Scientist: The target is a bacterial protein containing a DUF3791 domain. Its site is mostly helical, with a hydrophobic patch bordered by glutamates and a neighbouring loop. The binder is a nanobody.

Target sequence: MAEEMISKERIDYTIDLLITMAVEEIAEDTGKSPKEILPEFYSSKTGKALYDEQTRLWCNGPSYIAELYMDELSKRKI

Starting nanobody: QVQLVESGGGLVQAGGSLRLSCAASGSIFEIYLSGWYRQAPGKERELVAAIDSGSRTKYADSVKGRFTISRDNAKNTVYLQMNSLKPEDTAVYYCNFLVPTSDDDPGDAEPYWGKGTPVTVSS

Backbone model:
Amino acid sequence: MAEEMISKERIDYTIDLLITMAVEEIAEDTGKSPKEILPEFYSSKTGKALYDEQTRLWCNGPSYIAELYMDELSKRKI
Amino acid sequence: QVQLVESGGGLVQAGGSLRLSCAASGSIFEIYLSGWYRQAPGKERELVAAIDSGSRTKYADSVKGRFTISRDNAKNTVYLQMNSLKPEDTAVYYCNFLVPTSDDDPGDAEPYWGKGTPVTVSS
């Protein structure tokens, strides 16, 4: 029998927290508010990949995710 | 296999304090992320406090100034100090850790959850 809760719900809580903490780090690094960054993050390639459980990007820490997002921004030419 | 053990809950009078502990048993490499959540009967589970590997913290607005999250990496333990407790803080408190399963693959972390520790704040 599978266990009660190693489940999509527990992964979803983890993803939500990862986004929260990664956005706080991005805000600190860029000087923008988390409120300003959050919609940009959700629409970004990094944000979409994190929300897609099949990528397993959620198996990484928030600093890794923040770095990935900052790298994505640096590769966008203006 | 990693197991999380919560302790420190119980019954307390309003205005009182409790210190919750969440300790990992077994071998872990690093706690990438940890959070305390709470769930009152008939309500959704909500985030209370979080701490990452760089000791950056985040708190729910309802607990700011009253609760403090901290970590002791040598003991693989995260704490929630709860001061000025109110009856509305009554809930089952759950901790989670996001930790890699080995140091050979830092991108292979898994979330682990405690079974919950009940906290009751009486008026």
């Amino acid at each position: 029998m599978a266990e009660e809760m190693i489940s999509k719900e527990r992964i979803d809580y983890t993803i939500d927290l990862l986004i929260t903490m990664a956005v706080e780090e991005i805000a600190e690094d860029t000087g923008k508010s988390p409120k300003e960054i959050l919609p940009e993050f959700y629409s970004s390639k990094t944000g979409k990949a994190l929300y897609d459980e099949q990528t397993r990007l959620w198996c990484n820490g928030p600093s890794y995710i923040a770095e990935l997002y900052m790298d994505e921004l640096s590769k966008r030419k203006i | 296999q990693v197991q999380l053990v919560e302790s420190g809950g119980g019954l307390v009078q309003a205005g009182g304090s409790l210190r919750l502990s969440c300790a990992a048993s077994g071998s872990i490499f690093e706690i990438y992320l940890s959070g305390w959540y709470r769930q009152a009967p008939g309500k959704e589970r909500e985030l209370v406090a979080a701490i990452d590997s760089g000791s950056r913290t985040k708190y729910a607005d309802s607990v700011k100034g009253r609760f403090t999250i901290s970590r002791d990496n040598a003991k693989n333990t995260v704490y929630l100090q709860m001061n000025s407790l109110k009856p509305e803080d009554t809930a089952v408190y759950y901790c989670n850790f996001l930790v890699p399963t080995s140091d050979d693959d830092p991108g292979d972390a898994e979330p682990y959850w405690g079974k919950g520790t009940p906290v009751t704040v009486s008026s």

Colleague: Every structure and binding effect we discuss is a computational prediction, not a measurement. Numbering runs sequentially along each chain, without an antibody scheme.

Scientist: How do the binder changes arginine 56 to glutamate, threonine 57 to asparagine and leucine 98 to tryptophan affect the bound state?

Colleague: It is predicted to be greatly destabilised. In the starting design, our incumbent, CDR2's Arg56 forms salt bridges with target Glu25 and Glu28, Thr57 grazes target Met21, and CDR3's Leu98 rests against target Thr14 and Leu18. The variant has no reliable pose, but reversing the charge beside those glutamates plausibly causes repulsion.

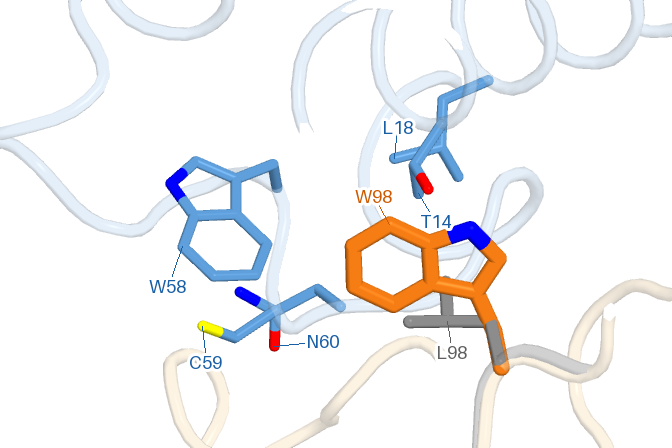
Leucine 98 to tryptophan, overlaid on the earlier pose, with the old side chain gray, the new orange and target residues, including Thr14 and Leu18, blue. Each close-up shows one of several predicted models, with close polar atoms joined by dashes; the description keeps to bonds found in a majority of the models.

Scientist: Is binding better after leucine 33 to valine and alanine 109 to aspartate?

Colleague: No, it is predicted to be far worse. CDR1's Leu33 nestles among target Leu17, Leu18, Met21 and Pro62, while CDR3's Ala109 shares a backbone hydrogen bond with target Cys59. The new placement is uncertain. Valine may fall short of the patch, or aspartate may sit badly against the cysteine.

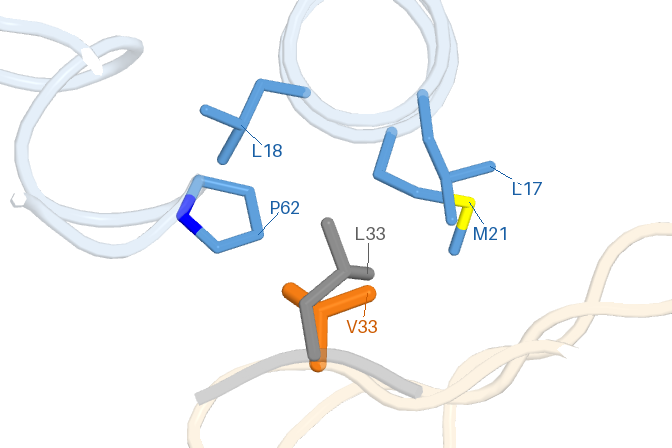
Leucine 33 to valine, overlaid on the earlier pose, with target Leu17, Leu18, Met21 and Pro62.

Scientist: Do tyrosine 32 to tryptophan, proline 106 to threonine and proline 111 to glutamate reduce the binder's hold?

Colleague: Yes, the modelled hold is reduced. CDR1's Tyr32 lies against target Asn60 and Gly61. In CDR3, Pro106 skims target Cys59, and Pro111 meets target Thr14 and Trp58. Without a trustworthy new pose, I can only suggest that charged glutamate suits that last spot poorly.

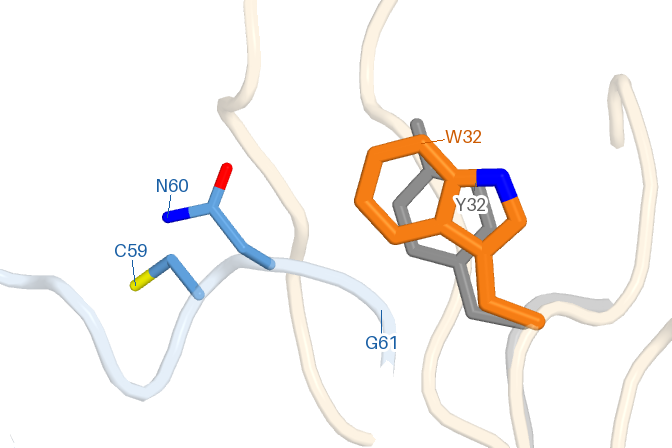
Tyrosine 32 to tryptophan, with target Cys59, Asn60 and Gly61.

Scientist: Is the variant with tyrosine 32 to asparagine and aspartate 108 to glutamate going to bind worse?

Colleague: Yes, worse in the prediction. Asn32 only brushes target Gly61 and Pro62, giving up the ring's packing. In CDR3, Glu108 loses aspartate's salt bridge to target Arg56 despite keeping the charge. Framework Tyr37 gains a hydrogen bond to the backbone of target Tyr13, apparently too little compensation.

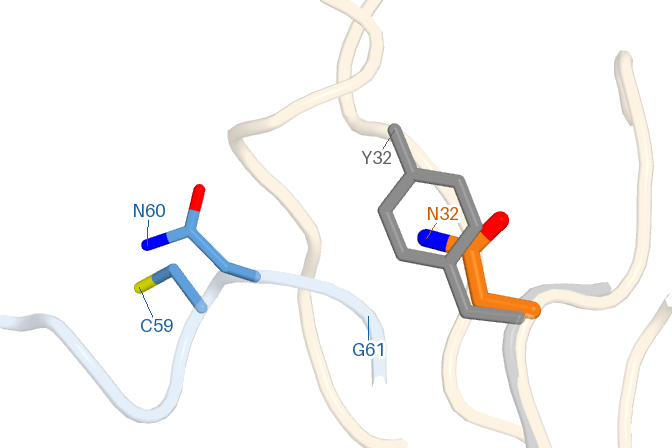
Tyrosine 32 to asparagine, with target Cys59, Asn60 and Gly61.

Scientist: Could glycine 35 to alanine with aspartate 52 to phenylalanine give a tighter hold?

Colleague: No, a much looser hold is expected. CDR1's Gly35 scarcely reaches target Leu17, and CDR2's Asp52 touches target Met21 near the similarly charged Glu25. Removing that repulsion sounds helpful, yet no convincing pose emerges. The added bulk may not fit.

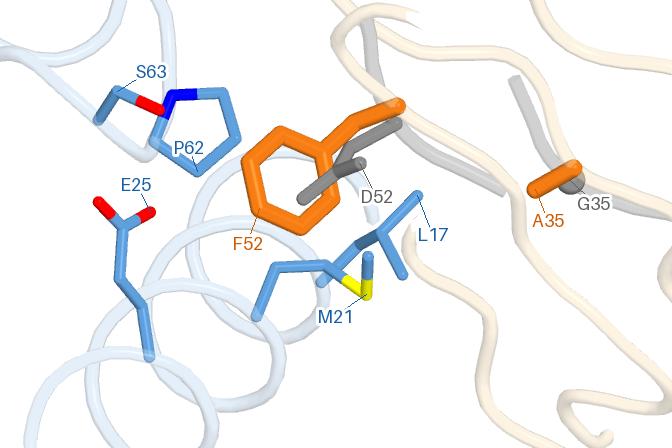
Aspartate 52 to phenylalanine and glycine 35 to alanine, with target Leu17, Met21 and Glu25.

Scientist: Classify tyrosine 32 to histidine, aspartate 52 to phenylalanine and arginine 56 to glycine together: enhancing, neutral or detrimental?

Colleague: Strongly detrimental to computed affinity. The original residues contact target Asn60 and Gly61, Met21, and Glu25 and Glu28, respectively. The new contacts are unresolved. Glycine cannot replace arginine's salt bridges, though Phe52, shared with the previous variant, is also suspect.

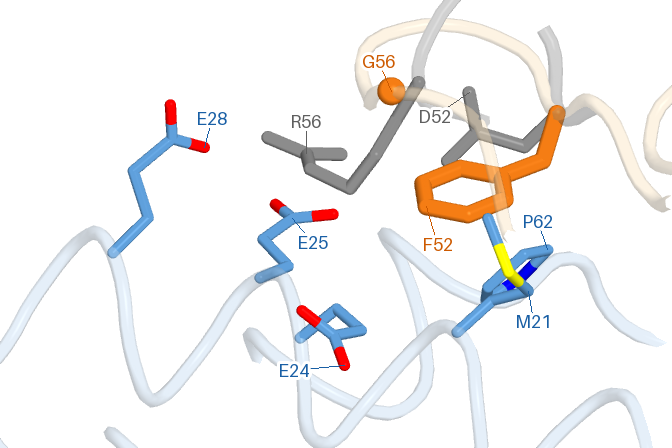
Aspartate 52 to phenylalanine and arginine 56 to glycine, overlaid on the earlier pose, with target Met21, Glu25 and Glu28.

Scientist: What do leucine 33 to asparagine, lysine 58 to arginine and alanine 109 to valine do to the bound state?

Colleague: The model destabilises it greatly, leaving no dependable pose. Polar asparagine probably serves the target's hydrophobic patch poorly. The other changes could disturb the salt bridge from CDR2's Lys58 to target Glu24, or Ala109's close fit against target Cys59.

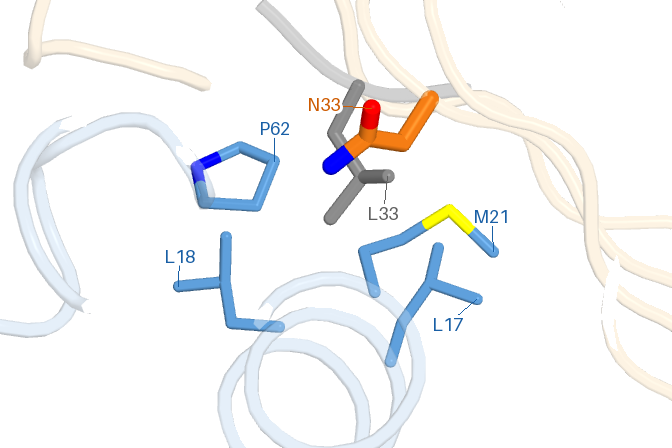
Leucine 33 to asparagine, with target Leu17, Leu18, Met21 and Pro62.

Scientist: Is binding better after glycine 35 to arginine, leucine 98 to glutamate and aspartate 108 to glycine, or not?

Colleague: It is predicted to be much worse. Charges arrive at positions that face target Leu17 and Leu18, and glycine removes the acid that pairs with target Arg56. Burying charges against leucines is a likely cost, although the variant cannot be placed reliably.

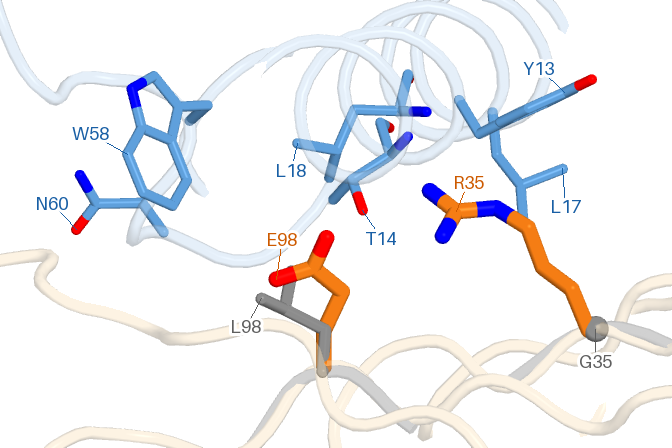
Leucine 98 to glutamate and glycine 35 to arginine, overlaid on the earlier pose, with target Thr14, Leu17 and Leu18.

Scientist: Do tyrosine 32 to leucine and lysine 58 to glutamine weaken the hold?

Colleague: Yes, the predicted hold weakens. Leu32 keeps target Gly61 but loses Asn60. Gln58 still touches target Thr20, but trades the salt bridge with Glu24 for a hydrogen bond, perhaps a poorer match for an acid. Binder Ala50 gains target Met21, while Leu98 leaves target Thr14.

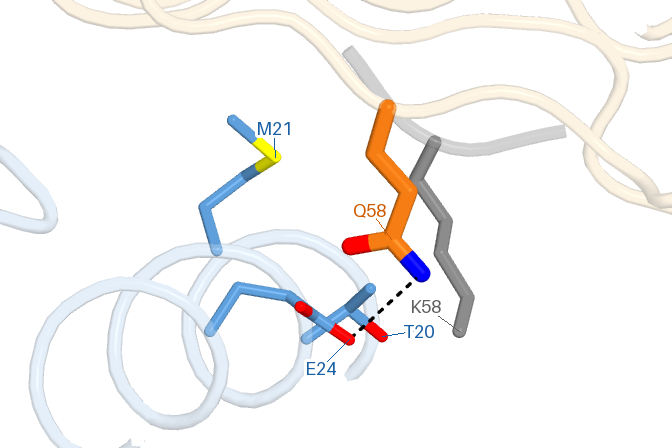
Lysine 58 to glutamine, with target Thr20, Met21 and Glu24.

Scientist: Could leucine 33 to methionine and aspartate 52 to arginine tighten the hold?

Colleague: No, the computed hold is looser. Met33 gains target Thr14 but loses Met21 and Pro62. Arg52 forms salt bridges with target Glu25 and Glu28, yet binder Arg56 loses its contact with Glu25. The arginines may compete, so the new bridges partly replace an existing one.

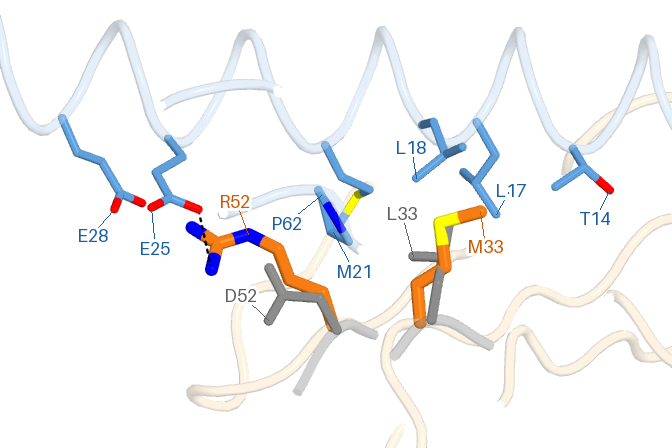
Leucine 33 to methionine and aspartate 52 to arginine, with target Thr14, Met21, Glu25 and Glu28.

Scientist: How would you classify aspartate 52 to glutamate with aspartate 108 to leucine?

Colleague: Detrimental to predicted affinity. The longer acid keeps a negative charge at a position near target Glu25, and leucine cannot form the salt bridge to target Arg56. Either could matter, but the pose is too uncertain to tell.

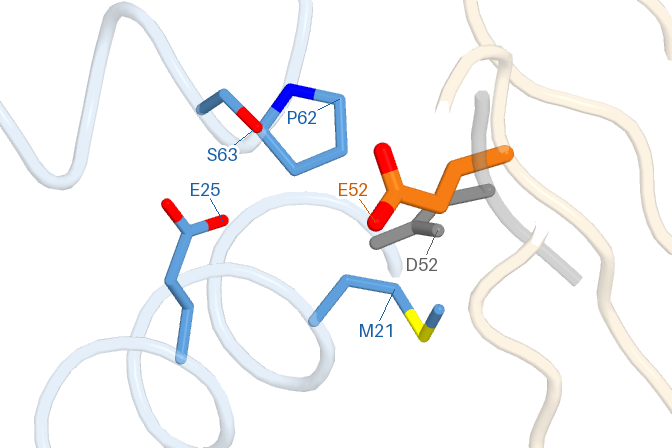
Aspartate 52 to glutamate, with target Met21, Glu25, Pro62 and Ser63.

Scientist: How does the bound state respond to arginine 56 to tyrosine and aspartate 108 to glutamate?

Colleague: It is destabilised in the model. Here Glu108 preserves the bridge to target Arg56, and Lys58 adds packing against target Glu24. Tyr56 lies against target Glu25 and Glu28 without balancing their charge, which suggests that contact alone cannot replace arginine.

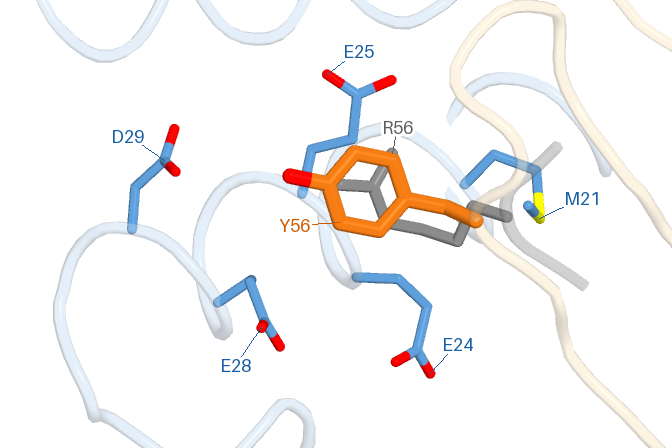
Arginine 56 to tyrosine, with target Glu24, Glu25 and Glu28.

Scientist: Is binding better with serine 34 to tyrosine, glycine 107 to alanine and aspartate 108 to proline?

Colleague: No, the prediction is far worse. CDR1's Ser34 only grazes target Leu17, as CDR3's Gly107 does target Cys59 and Asn60. No credible new pose appears. Tyrosine may crowd its surroundings, while alanine and proline could distort CDR3, which also loses its partner for target Arg56.

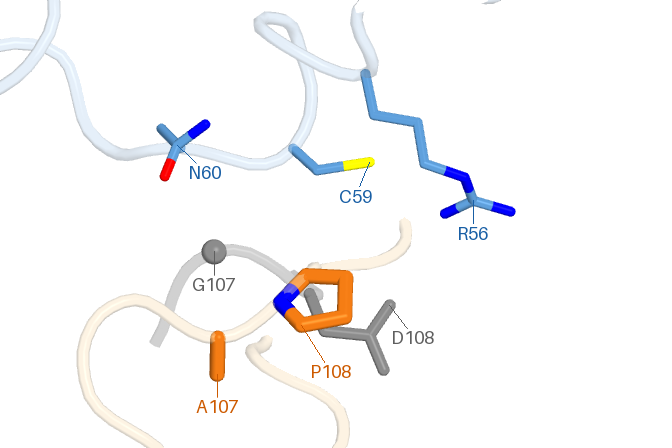
Aspartate 108 to proline and glycine 107 to alanine, with target Arg56, Cys59 and Asn60.

Scientist: Do tyrosine 32 to asparagine, proline 106 to arginine and proline 111 to valine reduce the hold?

Colleague: No, the predicted hold becomes firmer, and this variant replaces the starting design as incumbent. Asn32 exchanges ring packing for a hydrogen bond to the backbone of target Cys59. Arg106 finds no steady partner, and Val111 keeps target Thr14 but loses Trp58.

Elsewhere, Tyr37 bonds to target Tyr13's backbone, Asp52 gains target Pro62, Leu98 swaps target Leu18 for Trp58, and Ala109 loses its backbone bond to target Cys59. Asn32 and the Tyr37 bond also occur in an earlier losing variant, so neither guarantees a gain, and no single change can take the credit.

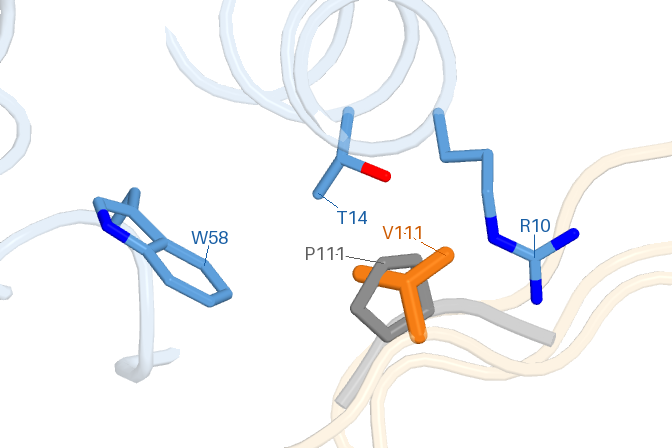
Proline 111 to valine, with target Arg10, Thr14 and Trp58.

Scientist: Will adding glycine 54 to asparagine and glycine 107 to asparagine make that incumbent bind worse?

Colleague: No, it is predicted to bind better, and both changes join the incumbent. In CDR2, where Gly54 has no steady contact, Asn54 hydrogen-bonds to target Ser63. Asn107 turns a glancing contact into packing and a backbone hydrogen bond with target Arg56, plus a hydrogen bond to target Asn60.

Ala109's backbone also bonds to that arginine, while Asp108 loses its salt bridge and Leu98 leaves target Thr14. The new hydrogen bonds plausibly outweigh those losses, though the two changes cannot be separated.

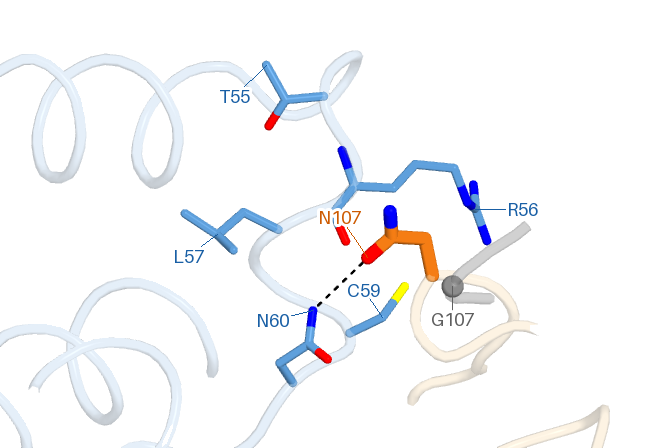
Glycine 107 to asparagine, with target Arg56, Cys59 and Asn60.

Scientist: Could aspartate 52 to asparagine and tyrosine 112 to glutamate give a tighter hold?

Colleague: No, the modelled hold is looser than the incumbent's. Asn52 keeps target Pro62 and bonds to Ser63, but loses Met21. CDR3's Glu112 forms a salt bridge with target Arg10, which tyrosine hardly reaches. These contacts look reasonable and do not clearly explain the decline.

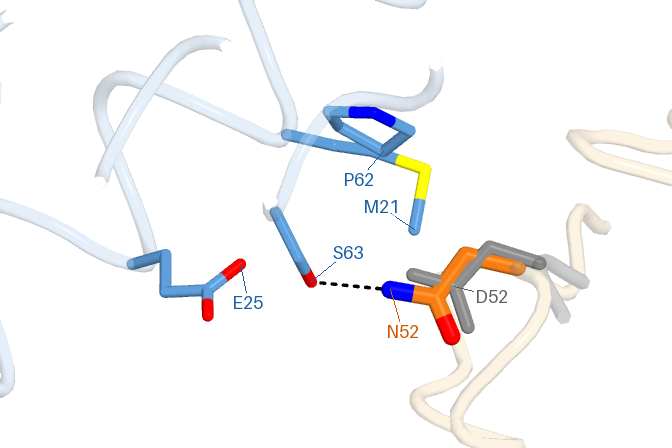
Aspartate 52 to asparagine, with target Met21, Pro62 and Ser63.

Scientist: Is leucine 33 to isoleucine with lysine 58 to serine enhancing, neutral or detrimental?

Colleague: Strongly detrimental to expected affinity. Ile33 retains target Leu17, Leu18 and Met21 and adds Pro62, and Ala50 gains target Met21. However, Ser58 offers only a hydrogen bond to target Glu24, losing lysine's salt bridge and packing. The bonds from Asn32 to target Cys59 and Asn107 to target Asn60 also vanish, suggesting a disturbance beyond the changed positions.

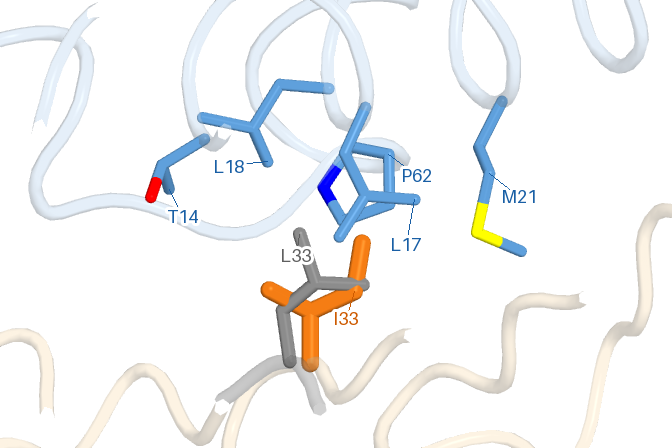
Leucine 33 to isoleucine, with target Leu17, Leu18, Met21 and Pro62.

Scientist: Which design is best overall?

Colleague: The incumbent, carrying tyrosine 32 to asparagine, glycine 54 to asparagine, proline 106 to arginine, glycine 107 to asparagine and proline 111 to valine. It is predicted to bind far better than the start, with moderate confidence in its interface. In this complex, Arg106 hydrogen-bonds to target Asn60 and leans on Tyr64, while Val111 touches both target Thr14 and Trp58.

Its sequence: QVQLVESGGGLVQAGGSLRLSCAASGSIFEINLSGWYRQAPGKERELVAAIDSNSRTKYADSVKGRFTISRDNAKNTVYLQMNSLKPEDTAVYYCNFLVPTSDDDRNDAEVYWGKGTPVTVSS

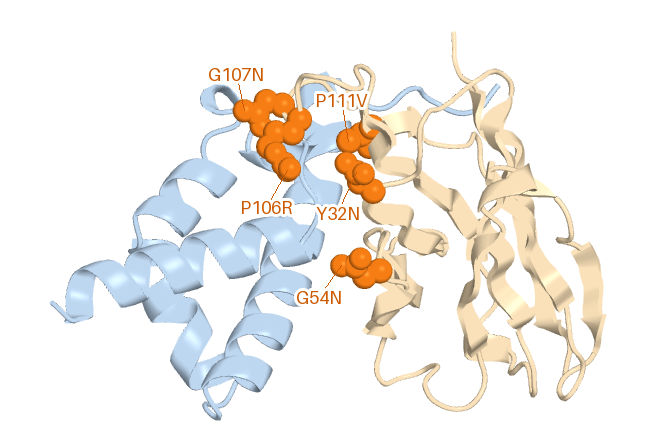
The whole final complex, target pale blue and binder pale orange, with side chains that differ from the start as orange spheres.

Scientist: What does this target want from a binder?

Colleague: The predictions favor a hydrophobic centre. Binder Leu33 covers target Leu17, Leu18 and Met21, with Leu47 and Ala50 helping at target Leu17, and nonpolar Leu98 and Val111 meet target Trp58. Framework Tyr37, Arg45 and Trp113 surround target Tyr13, though no variant changes them.

Around that centre, they favor positive side chains at binder 56 and 58, facing target Glu24, Glu25 and Glu28, and hydrogen-bonding ones at 32, 54, 106 and 107, facing the target stretch from Arg56 to Ser63. Every variant replacing binder Asp52 fares worse, so aspartate is the safer choice there.

They discourage charge or extra bulk against the hydrophobic patch, replacing Leu33, and removing the positive charges opposite the glutamates. Because every variant combines changes, each of these preferences remains an inference.